User: The target is a DUF3253 domain-containing protein: MSCVSDEQVRACILVMCAERGTEKSVCPSECARRLAEGHHDAWRGLMAVVREQGAQLAHDGRIHVLQKNQRVDPRTARGPIRYRIARAEQQQQQQQHQHQQQQ

The starting antibody Fv is: VH: EVQLQQSGAELVKPGASVKLSCKASGYTFTDSFMHWVKQRPGRGLEWIGRIAANNGNTKYNEKFKSKATLTVDKPSSTAYMQLSSLTSEDSAVYYCARQDFYYPESIDYWGQGTTLTVSS VL: QAVVTQESALTTSPGETVTLTCRSSTGALSGGYLANWVQEKPDHLFTGLIGGTSNRIPGVPARFSGSLIGNKAALTITGAQTEDEAIYFCALLSVYGAVFGGGTKLTVL

Modelled complex:
């Protein structure tokens, strides 16, 4: 039985993307397997929540969703995707825009 | 404000067990991992393990896997570490420290430490 | 199991820039690790300074900055102050947990 929360899924995706670095990517199944902690095939049951939380992180500007090394919209993408940490420069600009909008 | 209030100093005999506590306030306890860290003079800091406060999922440093047991009590927002089969090597200051699920790149807030003395 | 190595001690003066370093025994710190820096002052007062290699934790003075320099994590104090005299620990954070260094004792004279 999976007891993994949405928050834990998001944290796992973020940490794994950061570990991989700005030039490489992580696939959703790597995140699902990490969350399942070695339980046989339990990771497949986590794929939906991983992709859902990955899409939320992309919407929040924390990561990019990629296909064939090109940024795609996770809501419409079909087929295999990967996650890559958003560059620190892009994260700073998004944070600055958010603060300006709140003013 | 985020606060991690640890239990008071313990003086225990070799072979006993002890349960240390870390009470969190000022944030949503279940949106975090709680880390436990050991400090002895001249030996730096040793990571013991972490526990997810929402579901009790744990990861341990292999060195401590047979020594420490991490638990949480969600209603009281309290994390616990039980240390078993105590020896003088377990005499140390023990800290809890927070890793927020929403900013998981950082271990940001630390408790004040609990001094454990194991003596005959 | 990785060992995290830091300078055992450094001495600086008020107003100077000082850089503390943190290296893994495996040598794998290029871009993928979440280096954390924490300050210990007397009476076991621990304060998180830097997470995610370069992200200053809220409330931490701007003179503290984090970076990667080659295969090392670095904490730089630009314009050190006497109150910065402390022990500084590095931790390498991952999904598997954390590994702490032995700490650097910084003296500000």

Where do they meet?

Reply: Mainly along the target helix running through Glu7 to Glu19, with further contacts that include target Arg34, Glu37 and Arg62. HC and LC mark the antibody's heavy and light chains, each numbered sequentially. All structures and changes in binding here come from computation, not measurement.

User: LC Ser94, in CDR-L3, grazes target Val15 and Glu19. What does mutating it to Pro do?

Reply: It is predicted to weaken binding greatly, leaving no reliable pose. Proline may distort the loop's backbone. The starting design stays.

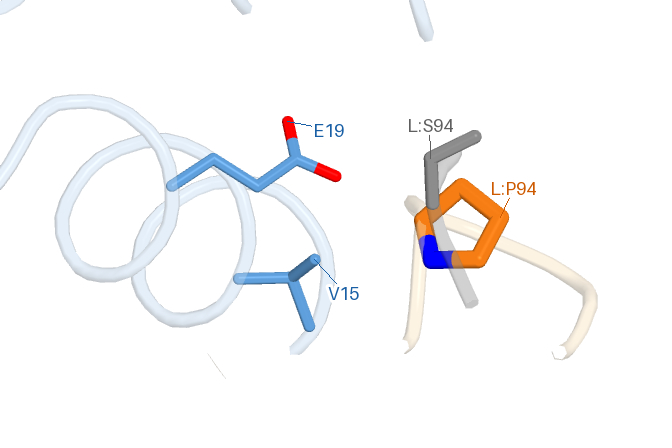
LC Ser94 to Pro, with the old side chain gray, the new one orange, and target Val15 and Glu19 blue. Here and below, any dashes link polar atoms that lie close in one sampled model; the description keeps to bonds found in a majority of the models.

User: What about HC Asn57 to Asp with LC Tyr96 to Phe? The asparagine brushes target Gln8, while the tyrosine packs against and hydrogen-bonds to target Arg34.

Reply: This variant is predicted to bind better and becomes the best design so far. HC Asp57 hydrogen-bonds to target Gln8, and LC Phe96 keeps the packing without the hydrogen bond. The pose shifts: HC Phe33 meets target Gln8 as HC Asn54 leaves it, and HC Tyr27 and Arg98 reach Gln101 in the target's glutamine-rich tail. HC Asp31 also escapes the like charge of target Glu7. These changes may help, but neither mutation can be credited alone.

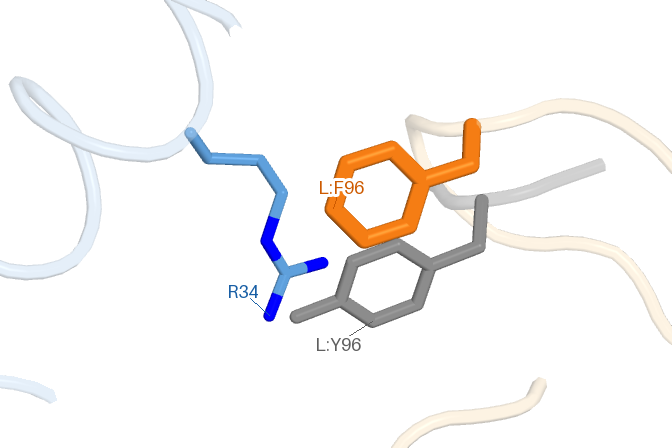
LC Tyr96 to Phe beside target Arg34.

User: Building on that, what of HC Asn54 to Gly with HC Phe101 to Ile? The first hydrogen-bonds to target Ser5, and the second rests on target Glu7 and Gln8.

Reply: Predicted affinity is far lower, so both are dropped. No dependable complex emerges. Losing a polar side chain and a broad ring may loosen the hold on this end of the helix.

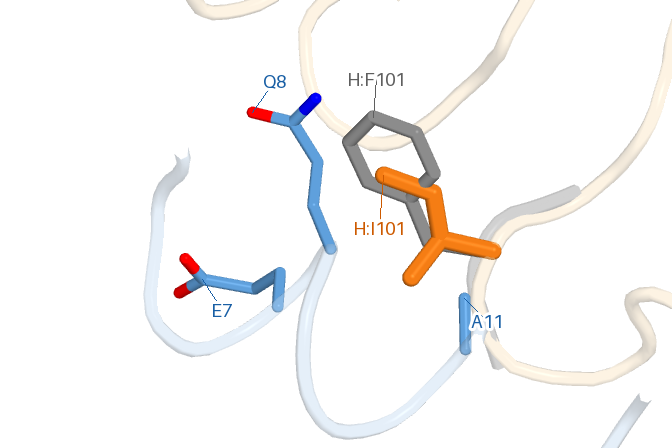
HC Phe101 to Ile, overlaid on the earlier pose, near target Glu7, Gln8 and Ala11.

User: And HC Tyr102 to Leu with HC Tyr103 to Gly, in CDR-H3? Tyr102 touches target His97 and bonds through its backbone to target Arg62. Tyr103 lies against target Arg62, Gln90, Gln93, Gln94 and His97.

Reply: The pair is predicted to diminish binding sharply and is discarded. Its placement is uncertain, but removing two rings probably costs packing, and glycine may slacken the loop.

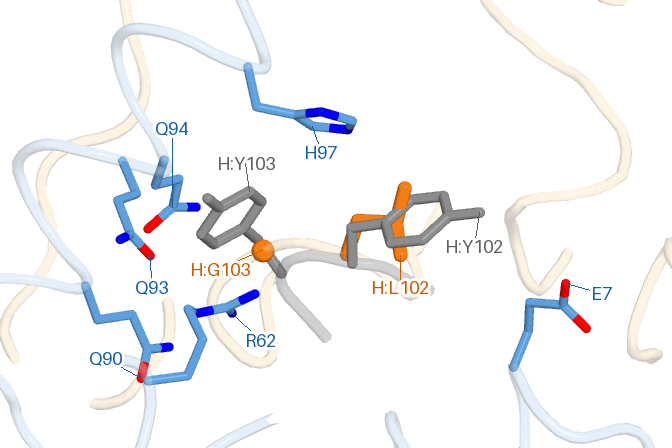
HC Tyr102 to Leu and Tyr103 to Gly, overlaid on the earlier pose, near target Arg62, Gln94 and His97.

User: How about HC Asn55 to Gln with HC Glu105 to His? Asn55 hydrogen-bonds to the target's Gln8 and Cys3 backbone. Glu105 contacts target Ala18 and bonds to target Gln90.

Reply: This variant is predicted to bind much worse, so neither is kept. Without a trustworthy pose, I can only suggest that the new shapes fit those hydrogen bonds poorly.

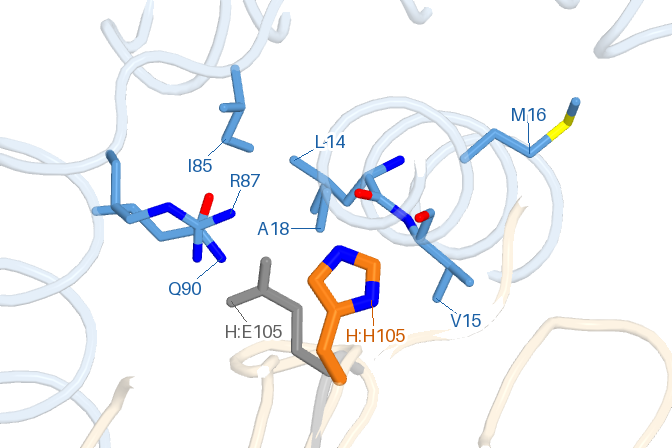
HC Glu105 to His, overlaid on the earlier pose, near target Val15, Ala18 and Gln90.

User: LC Gly32, in CDR-L1, just reaches target Glu19. What if it becomes Phe?

Reply: Predicted affinity falls steeply, and glycine stays. The antibody finds no clear placement, perhaps because a ring has no room here or the loop needs glycine's flexibility.

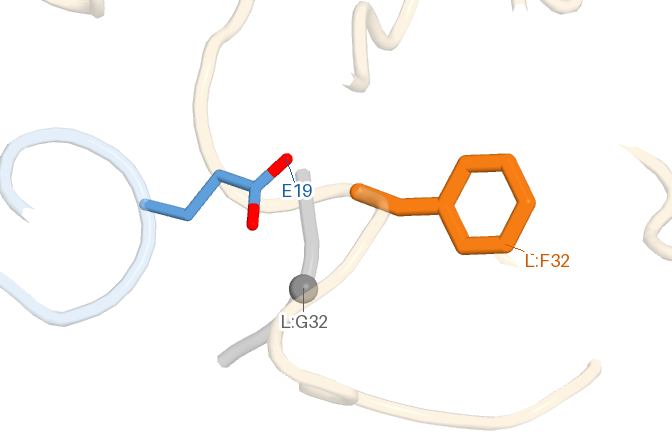
LC Gly32 to Phe, overlaid on the earlier pose, beside target Glu19.

User: What about HC Asn54 to Thr with HC Tyr103 to Thr? They currently contact target Ser5, and target Arg62 and the tail, respectively.

Reply: Together they are predicted to weaken binding and are set aside. HC Thr54 only skims target Ser5 and Gln8, and HC Thr103 has no lasting contact. The pose shifts, shedding other tail contacts and returning HC Asp31 toward target Glu7. Either mutation could be responsible.

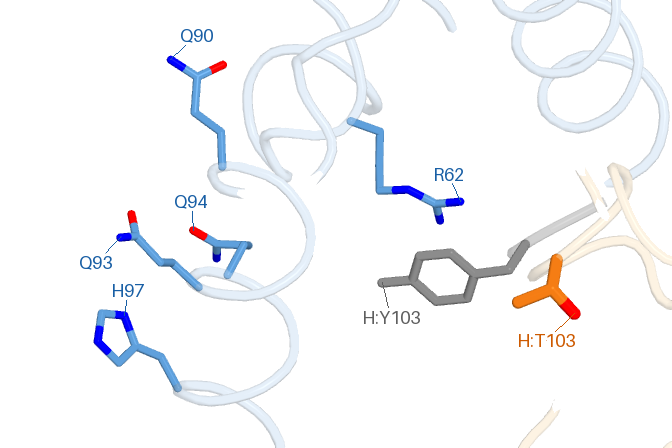
HC Tyr103 to Thr near target Arg62, Gln93, Gln94 and His97.

User: And HC Glu105 to Asn, by target Ala18 and Gln90, with LC Ser94 to His, at the edge of target Glu19?

Reply: Predicted affinity is much lower, so neither carries forward. The binding mode is unresolved. Histidine may crowd CDR-L3, or the shorter, neutral asparagine may lose glutamate's interactions.

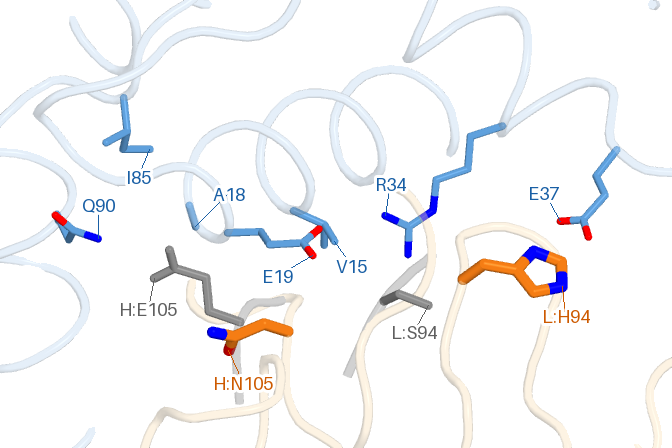
HC Glu105 to Asn and LC Ser94 to His near target Ala18, Glu19 and Gln90.

User: HC Pro104 sits against target Ala11, Leu14 and Val15. What does changing it to Ile do?

Reply: It is predicted to diminish binding severely, with no convincing pose, so proline remains. Isoleucine is also nonpolar, which suggests that proline's compact shape or backbone constraint matters at this hydrophobic patch.

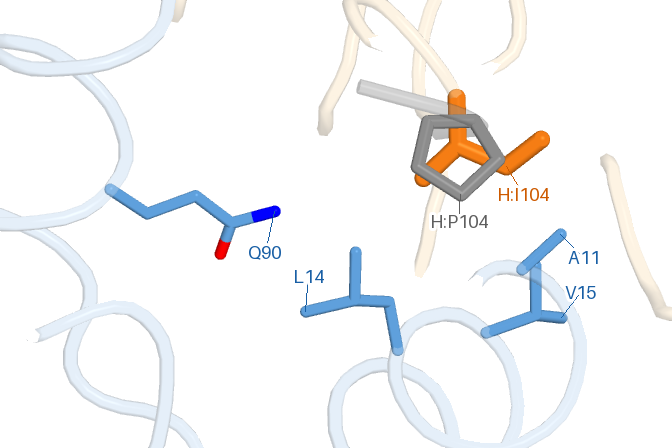
HC Pro104 to Ile near target Ala11, Leu14 and Val15.

User: What of LC Gly32 to Ala, beside target Glu19, with LC Pro58 to Gln, where proline leans on target Gln98?

Reply: The variant is predicted to bind far worse and is dropped. Its contacts cannot be assigned reliably. LC position 32 may tolerate no side chain at all, though the lost proline could also explain this.

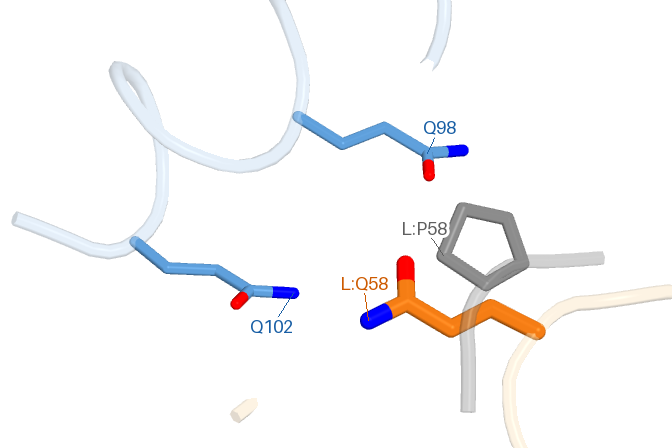
LC Pro58 to Gln near target Gln98 and Gln102.

User: How about LC Asn55 to Trp with LC Phe96 to Gln? The asparagine lightly touches target Gln91 and Gln94, and the phenylalanine lies against target Arg34.

Reply: Predicted affinity is about the same, so the best design so far stands. LC Trp55 packs against target Gln90, Gln91 and Gln94, while LC Gln96 only grazes target Arg34 and Glu37. A gain may offset a loss, or both may matter little.

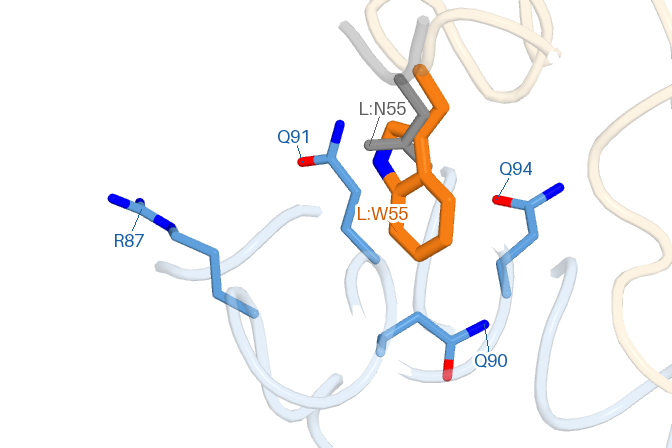
LC Asn55 to Trp near target Gln90, Gln91 and Gln94.

User: And HC Ser106 to Gln? The serine makes faint contact with target Gln94.

Reply: Predicted binding is essentially unchanged, and serine is retained. The glutamine hydrogen-bonds to target Gln94, but that may merely replace bonds to water.

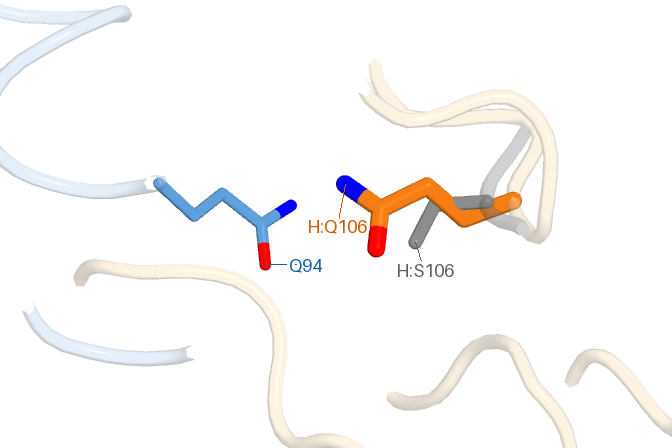
HC Ser106 to Gln beside target Gln94.

User: HC Tyr109 hydrogen-bonds to target Gln102. What happens with Tyr109 to Met?

Reply: It is predicted to bind about as well and is not adopted. Methionine makes no consistent target contact, so this bond to the tail probably contributes little.

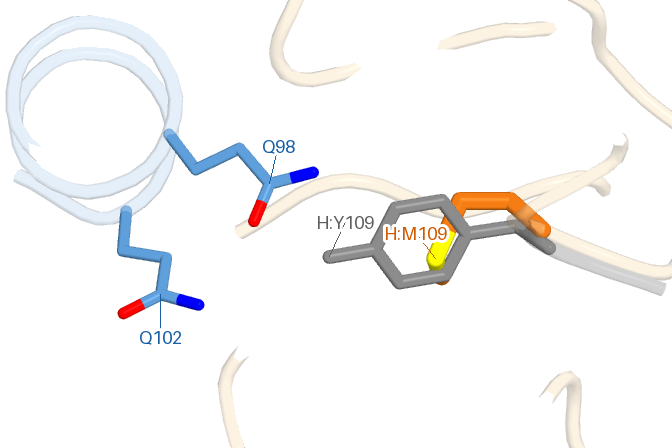
HC Tyr109 to Met near target Gln98 and Gln102.

User: What about HC Phe101 to Tyr with HC Tyr102 to Gln? The first touches target Glu7 and Gln8, the second target Arg62 and His97.

Reply: The pair is predicted to strengthen binding, and both join the best design so far. HC Tyr101 extends its packing to target Ala11. HC Gln102 loses target His97 but keeps the backbone bond to target Arg62. In the shifted pose, HC Asn54 bonds to target Gln8 instead of Ser5, HC Asp31 rests against target Glu7, and HC Tyr27 and Phe33 lose contacts. Broader packing on the helix may help, though the two mutations' effects cannot be separated.

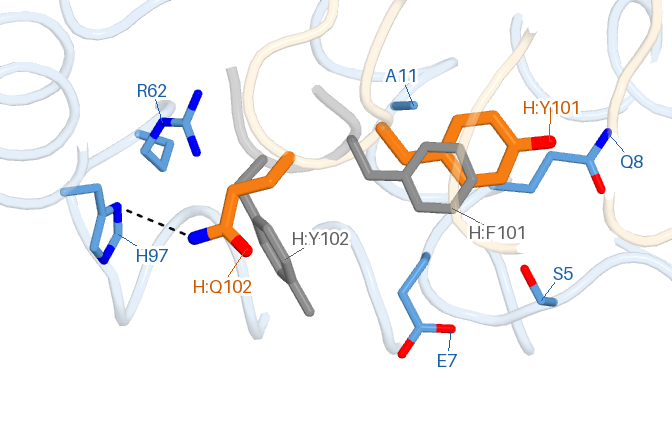
HC Phe101 to Tyr and Tyr102 to Gln near target Glu7, Gln8, Ala11 and Arg62.

User: And HC Gln99 to Leu with LC Ser94 to Tyr? Both old residues brush target Val15, and the serine also target Glu19.

Reply: Predicted affinity drops a long way, so both are left out. No credible pose results. Every variant replacing LC Ser94 fares similarly, suggesting that a small residue suits it, although the leucine may contribute here.

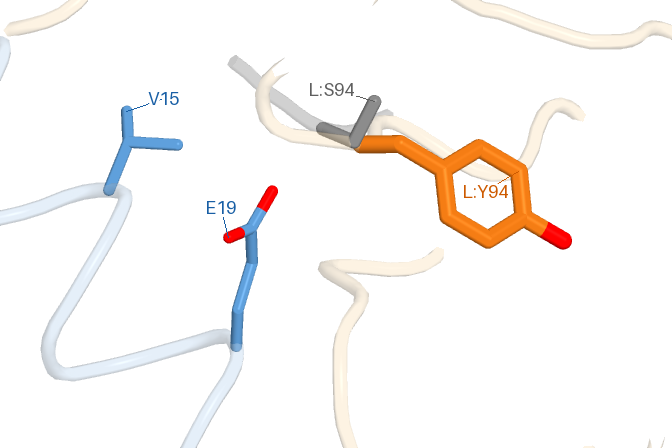
LC Ser94 to Tyr, overlaid on the earlier pose, near target Val15 and Glu19.

User: LC Phe96 packs against target Arg34. What does Phe96 to Asp do?

Reply: It is predicted to boost binding and is kept. The aspartate forms a salt bridge with target Arg34, which apparently outweighs repulsion from nearby target Glu37.

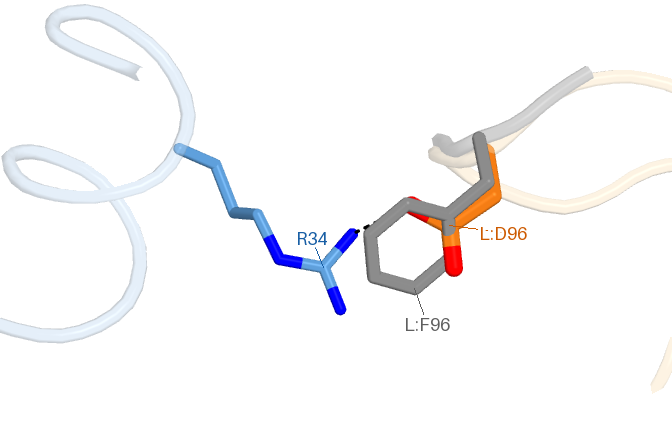
LC Phe96 to Asp beside target Arg34.

User: Which design is best overall?

Reply: The one carrying HC Asn57 to Asp, HC Phe101 to Tyr, HC Tyr102 to Gln and LC Tyr96 to Asp: VH: EVQLQQSGAELVKPGASVKLSCKASGYTFTDSFMHWVKQRPGRGLEWIGRIAANNGDTKYNEKFKSKATLTVDKPSSTAYMQLSSLTSEDSAVYYCARQDYQYPESIDYWGQGTTLTVSS VL: QAVVTQESALTTSPGETVTLTCRSSTGALSGGYLANWVQEKPDHLFTGLIGGTSNRIPGVPARFSGSLIGNKAALTITGAQTEDEAIYFCALLSVDGAVFGGGTKLTVL

It is predicted to bind far better than the start, with a confidently modelled interface.

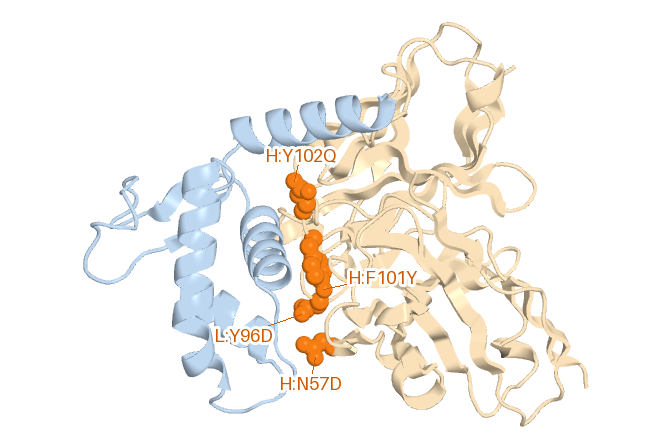
The final complex, with the target pale blue, the antibody pale orange and the changed side chains as orange spheres.

User: What does this target want from a binder?

Reply: The predictions favor covering its helix with an aromatic ring at HC 101, over target Glu7, Gln8 and Ala11, and proline at HC 104, against target Ala11, Leu14 and Val15. LC Leu34 and Val95 add nonpolar packing. Around these, HC Asn54 and Asn55 hydrogen-bond to target Gln8, and the HC 102 backbone bonds to target Arg62. Opposite charges complete the site: an acid at LC 96 for target Arg34, and HC Lys59 for target Glu37.

The predictions argue against replacing LC Gly32, LC Ser94 or HC Pro104. Paired mutations also suggest caution at HC Asn54, Asn55, Tyr103 and Glu105. Adding contacts to the glutamine-rich tail brings no clear predicted gain.